# Designing a nanobody against ribosomal protein bS6

A tryptophan lay exposed on the β-sheet of the target, small ribosomal subunit protein bS6 from Katanobacteria, with aliphatic and charged side chains nearby. The binder was a 125-residue nanobody. All structures and all effects on binding below were computed, by a model that predicted and scored each interface, and none was measured.

Target sequence: MCYNHSDMTKQYELLVIGDQEVEESQFIDDVSAVLLDHAAEINKKSVWGLRTLAYPIKKKNQGRYILFEFESKSPKQIEEIVKGLRIIEAILRFSVVSVKSK

Starting nanobody: QVQLVESGGGSVQAGGSLRLSCAASGSTSRIRIMGWFRQAPGKEREGVAALVTEFGLTYYANSVKGRFTVSLDNAKNTVYLQMNSLKPEDTALYYCAAALRWSPYSLEEEVYDYWGQGTQVTVSA

Predicted starting complex, target first:
Amino acid sequence: MCYNHSDMTKQYELLVIGDQEVEESQFIDDVSAVLLDHAAEINKKSVWGLRTLAYPIKKKNQGRYILFEFESKSPKQIEEIVKGLRIIEAILRFSVVSVKSK
Amino acid sequence: QVQLVESGGGSVQAGGSLRLSCAASGSTSRIRIMGWFRQAPGKEREGVAALVTEFGLTYYANSVKGRFTVSLDNAKNTVYLQMNSLKPEDTALYYCAAALRWSPYSLEEEVYDYWGQGTQVTVSA
């Protein structure tokens, strides 16, 4: 089986909403660990802050928004990252998107 | 590769309402943030409202909170700015803008990659 002919580093953004009851640095560390466990390179972490949700998620009315900018060499690593993030109960919701360079 | 066309501007008396529209075309699936900015004569352009297309997250300048509402119609690739309780100080050229990257600074103009030509809003006393 051939591993990805296009093993090129690609840029990604992860926007994650965390439970307000989980301490911010712990939440960031937990999400970071999933990214690092799957060989992502984290370029930047941006704390957007605690915000009121437009609608409740898991019976929470607020969420902590954090943006992660990271690099990955493979779409398969992204699939594993998504699986890992789904296990974290403190994550209310998240989205991962690829970034076009120009 | 994204084109933005504003409409809905005009003249109203103080206390009135207007709804601005911004139709996006081109590579619209790449848009992460839609923003509204305004520039009054002799002033710097300032962010008014923004919508992160994922999750429906919105941002508002303090001067318009409670009076303006930004919303998105995904089917039409159109963002709206509902402006209520208008004041003479809301008079400005209003611009629609689109960003291809998420950012916590959604009211800062340097975040945005594409801009419309603007639509004039004039609020008379």

Numbering runs sequentially along each chain, not by an antibody scheme. That tryptophan was the target's Trp48, initially touched by the nanobody's Leu57, Trp102 and Pro104. Every mutation was in the nanobody, and each candidate was compared with the reference, meaning the leading design at that point.

## 1. Positions 30 and 55

Mutating arginine 30 to serine and phenylalanine 55 to proline made the modelled interface deteriorate sharply. The candidate could not be placed reliably on the target. In CDR1, Arg30 had touched the target's Lys100, while Phe55 in CDR2 had covered its Leu15, Ile17, Arg93, Phe94 and Ser95. Proline probably could not fill that broad patch.

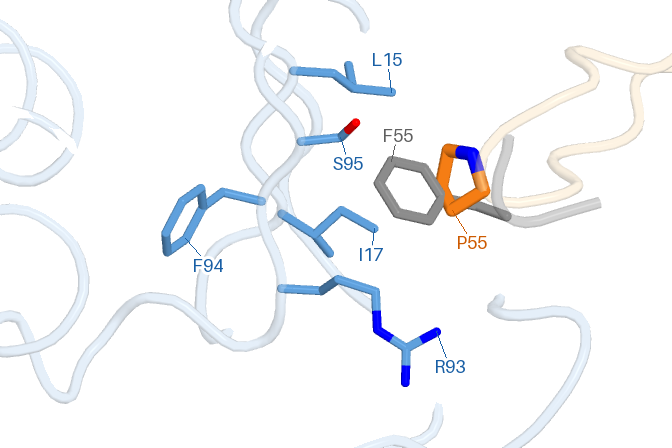
Phenylalanine 55 to proline near the target's Leu15, Ile17 and Phe94, with the old side chain gray, the new one orange and target residues blue. The close-ups each come from a single predicted structure, whose polar contacts are dashed; the text goes by what most predictions agree on, which may be fewer bonds.

## 2. Positions 30 and 104

With arginine 30 to serine and proline 104 to glutamate, predicted binding was greatly improved, giving a new reference. Ser30 still met the target's Lys100, perhaps with less charge repulsion, and Glu104 in CDR3 still lay against its Trp48. The nanobody's Glu54 gained a hydrogen bond to the target's Ser95. Since Ser30 was tolerated here, Pro55 was the likelier culprit in candidate 1.

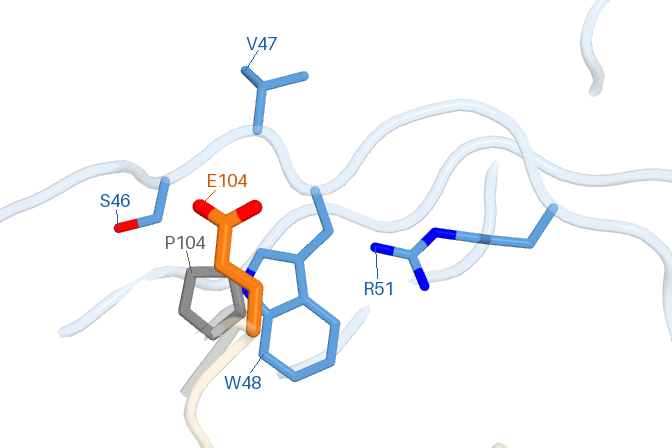
Proline 104 to glutamate beside the target's Trp48 and Arg51.

## 3. Positions 30 and 101

Serine 30 to aspartate plus arginine 101 to glycine was far inferior by the score. Asp30 stayed against the target's Lys100. Arg101 in CDR3 had formed salt bridges with the target's Glu13 and Glu69 and touched its Val99, whereas glycine only grazed Glu13. Leaving those acids without a partner seemed the main cost.

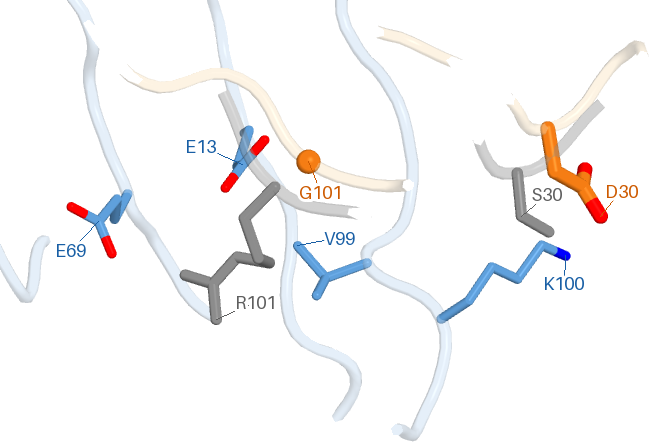
Arginine 101 to glycine and serine 30 to aspartate, with the target's Glu13, Glu69 and Lys100.

## 4. Positions 57 and 104

The modelled interaction got much weaker with leucine 57 to isoleucine and glutamate 104 to valine. Both new residues still touched the target's Trp48, and Ile57 also reached its Tyr65, so the contacts did not explain the drop. Two β-branched side chains may have suited these loops poorly.

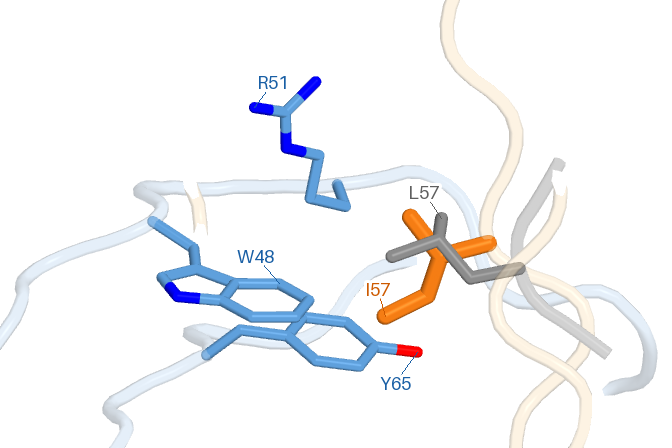
Leucine 57 to isoleucine beside the target's Trp48, Arg51 and Tyr65.

## 5. Positions 32 and 101

Arginine 32 to tyrosine, together with arginine 101 to leucine, was expected to hurt badly. No dependable binding arrangement emerged. Arg32 in CDR1 had rested on the target's Val97, and leucine could not reproduce the salt bridges of Arg101. Either loss could have contributed.

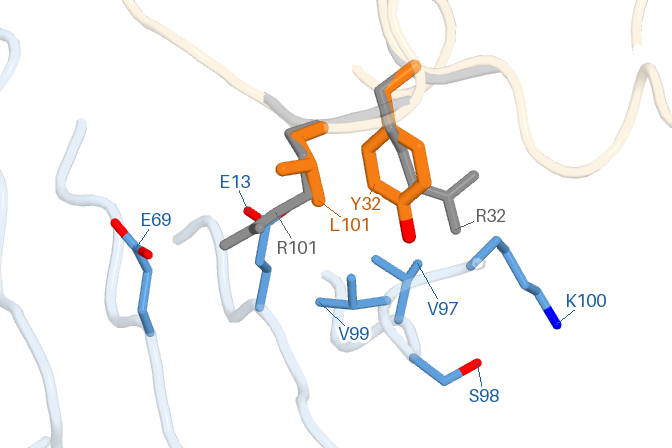
Arginine 101 to leucine and arginine 32 to tyrosine, laid onto the reference's pose near the target's Glu13, Glu69 and Val97.

## 6. Positions 104 and 106

Changing glutamate 104 back to proline and serine 106 to methionine reduced predicted binding substantially. Pro104 still met the target's Trp48, and Met106 brushed it where serine had made no consistent contact. The result suggested that Glu104 had mattered in candidate 2, although the methionine could also have been at fault.

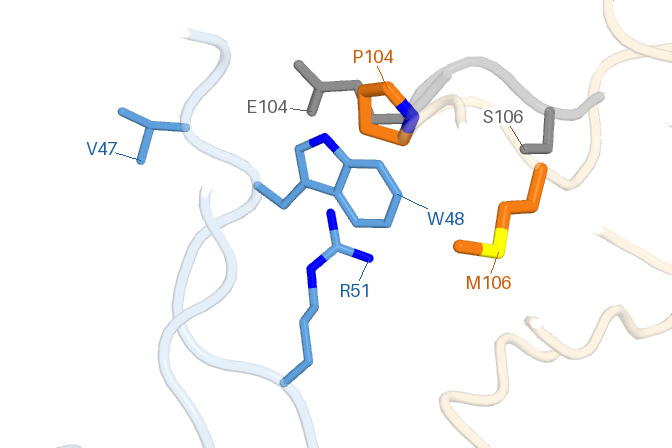
Glutamate 104 to proline and serine 106 to methionine near the target's Trp48.

## 7. Positions 59 and 110

The modelled interface improved with tyrosine 59 to phenylalanine and glutamate 110 to serine, and both were carried forward. Tyr59 in CDR2 had only skimmed the target's Trp48 and Arg51, and Phe59 skimmed just Arg51. Position 110 in CDR3 had no lasting contact in either form, so the gain had no obvious explanation at the interface.

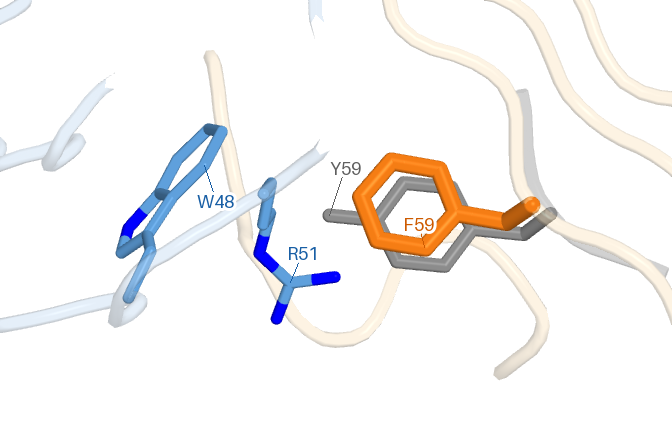
Tyrosine 59 to phenylalanine near the target's Trp48 and Arg51.

## 8. Positions 57 and 103

Leucine 57 to tyrosine with serine 103 to glycine made the modelled interaction much weaker. Tyr57 touched the same target residues as leucine (Trp48, Arg51 and Tyr65), and position 103 stayed marginal. The nanobody's Glu104 reached the target's Ser46, but its Glu54 lost a backbone hydrogen bond to Arg93. The larger ring may have shifted CDR2, or glycine may have loosened CDR3.

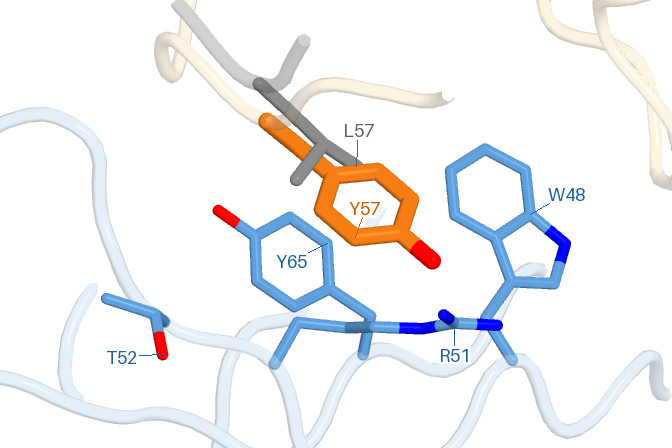
Leucine 57 to tyrosine among the target's Trp48, Arg51 and Tyr65.

## 9. Positions 52, 54 and 102

Valine 52 to isoleucine, glutamate 54 to valine and tryptophan 102 to phenylalanine were together expected to help, and all entered the reference. The longer Ile52 settled against the target's Trp48, which valine had hardly reached. Val54 traded hydrogen bonds with the target's Arg93 and Ser95 for packing against Ser95.

Phe102 gave up the target's Leu14 and Ser95, but kept its backbone hydrogen bond to Glu13 and its contacts with Leu15, Trp48, Leu67 and Val97. The nanobody's Asp113 and Tyr114 also engaged the target's Lys102. A snugger nonpolar fit was plausible, though no single mutation could be credited.

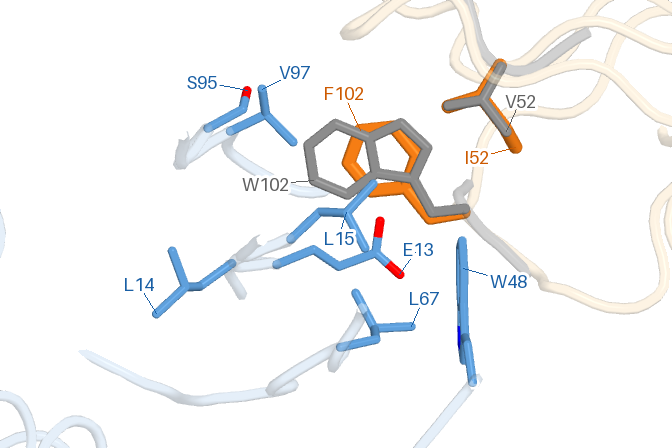
Tryptophan 102 to phenylalanine and valine 52 to isoleucine, with the target's Leu15, Trp48, Leu67 and Val97.

## 10. Positions 101 and 103

Predicted binding was reduced by arginine 101 to serine and serine 103 to asparagine. Ser101 was too short and uncharged to bridge the target's Glu13 and Glu69, which probably accounted for the decline. Asn103 remained at the edge of the target's Trp48, and the nanobody's Asp113 lost its backbone hydrogen bond to the target's Lys102.

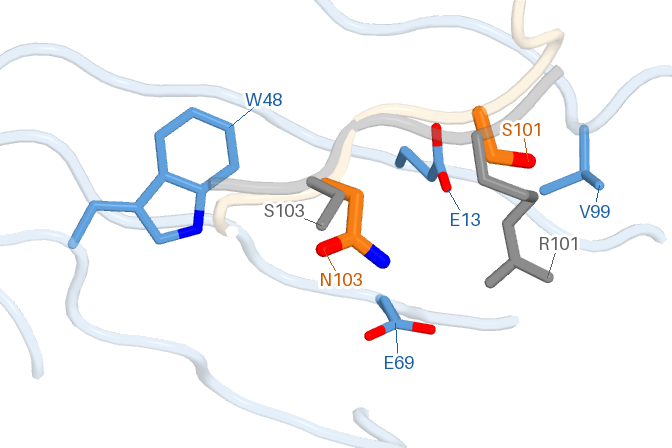
Arginine 101 to serine and serine 103 to asparagine, with the target's Glu13, Glu69 and Trp48.

## 11. Positions 55 and 102

Phenylalanine 55 to isoleucine and phenylalanine 102 to leucine gave a far inferior candidate by the score. Ile55 no longer reached the target's Phe94 and Ser95, Leu102 let go of its Leu15 and Val97, and the hold on its Lys102 slackened. Hydrophobicity alone was apparently insufficient, as flat rings covered more of this sheet.

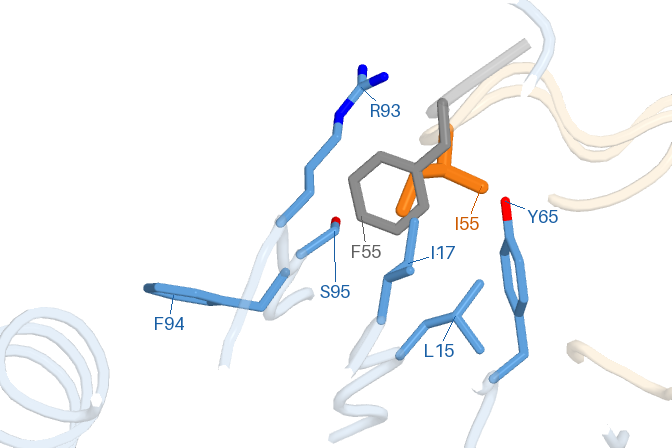
Phenylalanine 55 to isoleucine over the target's Leu15, Ile17, Arg93 and Phe94.

## 12. Positions 32 and 103

After arginine 32 to asparagine and serine 103 to leucine, the modelled interface deteriorated markedly. Arg32 had lain along the target's Val97 and hydrogen-bonded to the backbone of its Ser98, but the shorter asparagine only grazed Val97. Leu103 added little. Contacts with the target's Val99, Lys100 and Lys102 also fell away, suggesting that Arg32 helped secure that end of the site.

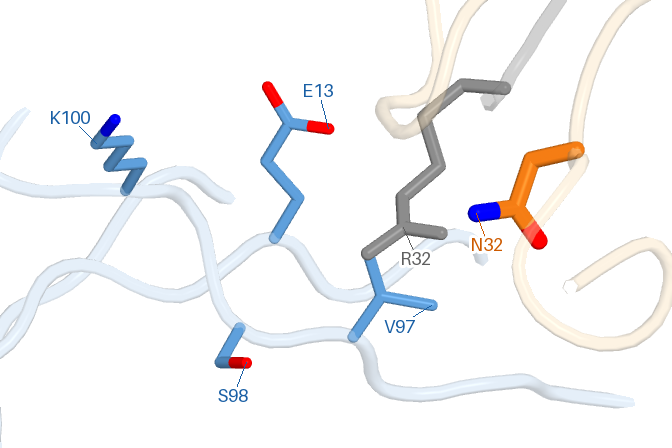
Arginine 32 to asparagine beside the target's Val97 and Ser98.

## 13. Positions 54 and 59

Reverting valine 54 to glutamate and phenylalanine 59 to tyrosine was expected to hurt considerably. Glu54 regained hydrogen bonds to the target's Arg93 and Ser95, and Tyr59 formed one with its Arg51. Meanwhile, the nanobody's Ser30, Arg32 and Leu100 lost interactions with the target's C-terminal stretch. The new polar bonds may have come at the cost of the fit elsewhere.

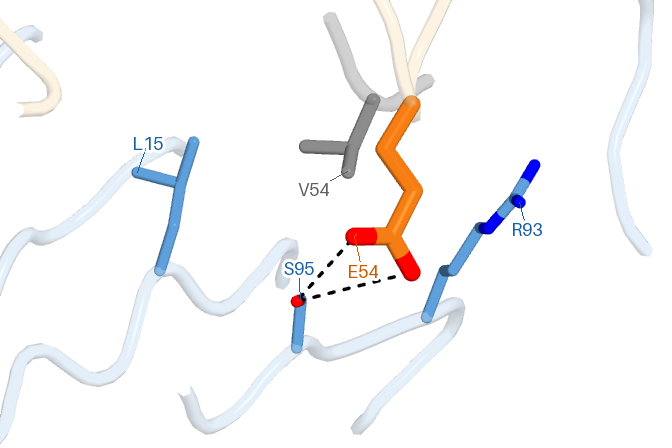
Valine 54 to glutamate near the target's Arg93 and Ser95.

## 14. Positions 30 and 56

Serine 30 to glutamine and glycine 56 to arginine left predicted binding essentially unchanged, so neither was kept. Gln30 touched the target's Lys100 more lightly, Arg56 in CDR2 merely brushed its Ala54 as glycine had, and the nanobody's Asp113 disengaged from the target's Lys102. Both positions seemed peripheral enough to accept longer side chains.

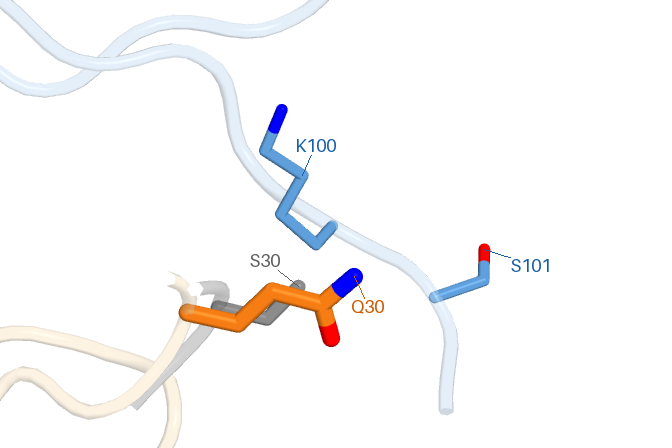
Serine 30 to glutamine near the target's Lys100 and Ser101.

## 15. Positions 101 and 103

Arginine 101 to lysine, paired with serine 103 to leucine, greatly reduced predicted binding. The model found no trustworthy placement for this candidate. Lysine kept the charge but lacked the broad guanidinium group that had spanned the target's Glu13 and Glu69. However, Leu103 had also appeared in candidate 12, so the blame could not be assigned to lysine alone.

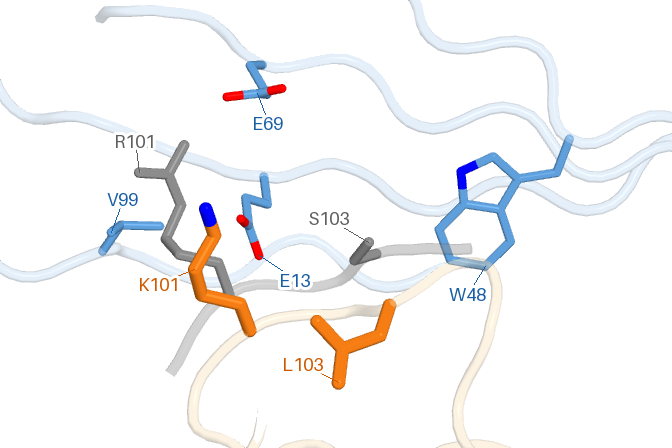
Arginine 101 to lysine and serine 103 to leucine, with the target's Glu13, Glu69 and Trp48.

## 16. Positions 53 and 56

The modelled interaction got stronger with threonine 53 to proline and glycine 56 to leucine, and this candidate became the reference. Position 53 had no consistent target contact before or after, and Leu56 still only skimmed the target's Ala54. Between them, the nanobody's Val54 gained a backbone hydrogen bond to the target's Arg93. The pair may have acted by steadying the shape of CDR2.

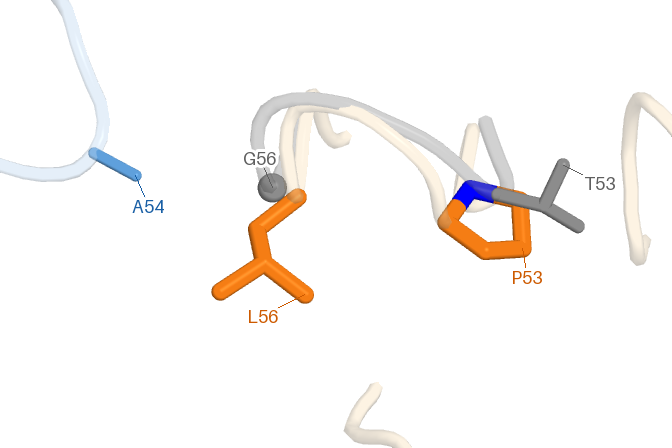
Glycine 56 to leucine and threonine 53 to proline near the target's Ala54.

## 17. Positions 54 and 56

Valine 54 to glutamate with leucine 56 to glycine proved inferior by the score. Glu54 kept the backbone bond to the target's Arg93 and hydrogen-bonded to its Ser95, while the nanobody's Asp113 lost its bond to the target's Lys102. As in candidate 13, adding a polar interaction at position 54 brought no net benefit, though removing Leu56 may have contributed.

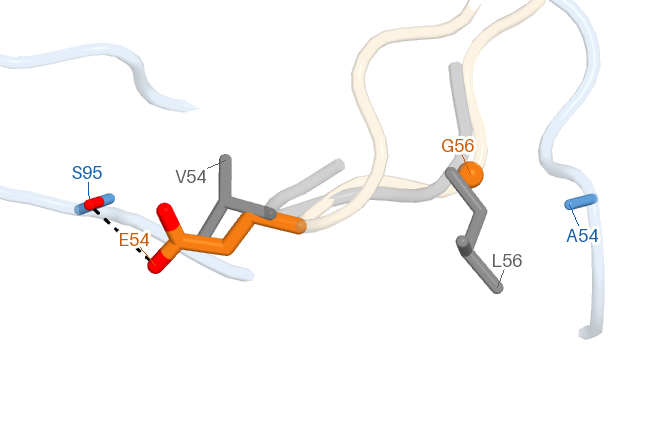
Valine 54 to glutamate and leucine 56 to glycine, with the target's Ser95 and Ala54.

## 18. Positions 101 and 103

Arginine 101 to leucine and serine 103 to tyrosine caused a steep deterioration of the modelled interface. Leu101 touched the target's Glu13 and Val99 but could form no salt bridges, and Tyr103 hardly met its Trp48. The nanobody's Leu56 picked up the target's Tyr55, but contacts with the target's Ser98, Lys100 and Lys102 were lost. Nonpolar packing apparently could not replace the charge pairing.

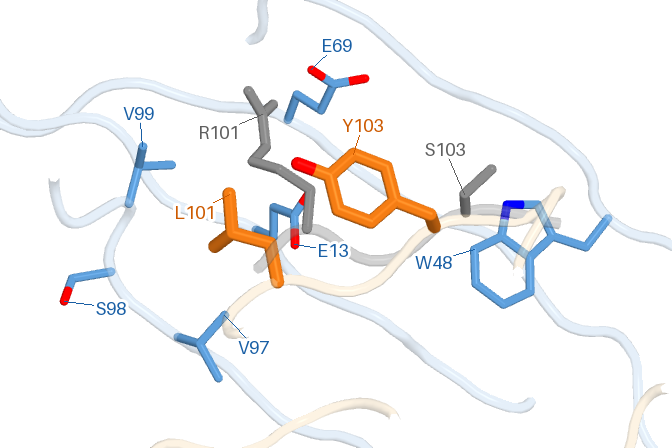
Arginine 101 to leucine and serine 103 to tyrosine, with the target's Glu13, Glu69, Val99 and Trp48.

## 19. Positions 54, 103 and 114

With valine 54 to serine, serine 103 to phenylalanine and tyrosine 114 to glutamate, predicted binding fell a long way. Ser54 lost both the backbone bond to the target's Arg93 and the packing against its Ser95. Phe103 gained no real purchase on its Trp48. Despite a complementary charge, Glu114 did not hold the target's Lys102 as the tyrosine ring had, and the nanobody's Leu100 and Asp113 lost interactions there too.

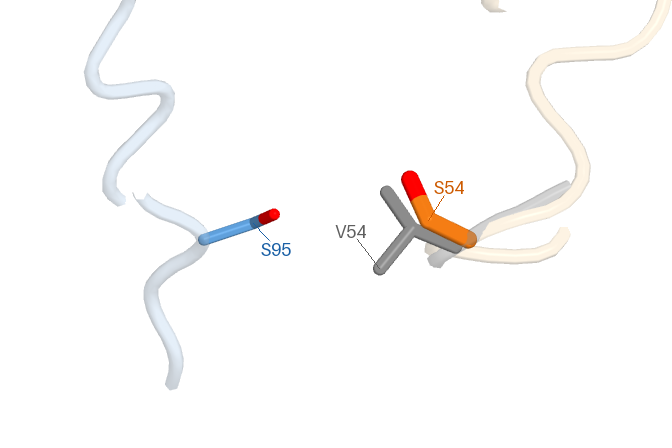
Valine 54 to serine beside the target's Ser95.

## What the target wants from a binder

Candidate 16 was the best overall, with a confidently modelled interface and far better predicted binding than the start. It carried Ser30, Ile52, Pro53, Val54, Leu56, Phe59, Phe102, Glu104 and Ser110.

Final nanobody: QVQLVESGGGSVQAGGSLRLSCAASGSTSSIRIMGWFRQAPGKEREGVAALIPVFLLTFYANSVKGRFTVSLDNAKNTVYLQMNSLKPEDTALYYCAAALRFSEYSLEESVYDYWGQGTQVTVSA

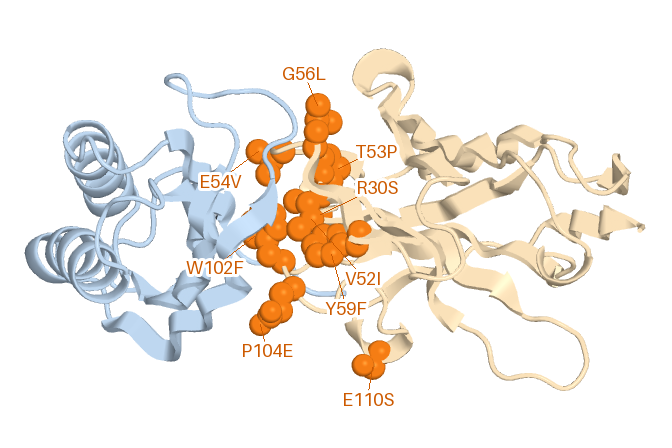
The final complex, with the target pale blue, the nanobody pale orange and side chains that differ from the start as orange spheres.

Mutations always came in groups, so preferences at single positions remained inferences. The predictions favored aromatic rings at nanobody positions 55 and 102, the first over the target's Leu15, Ile17 and Phe94, the second among its Leu15, Trp48, Leu67 and Val97. They favored arginine at 101 to pair with the target's Glu13 and Glu69, and arginine at 32 to reach its Val97 and Ser98 backbone.

Around the target's Trp48, the preferred nanobody residues were Ile52, Leu57 and Glu104. Val54 suited the spot beside the target's Arg93 and Ser95, while Leu100, Asp113 and Tyr114 held the target's Lys102.

The predictions argued against replacing either arginine, swapping the central rings for aliphatic side chains, or restoring Glu54 for its extra hydrogen bond. Ser103 was also best left alone: every candidate that changed it scored lower, and bulkier residues there never made more than glancing contact with the target.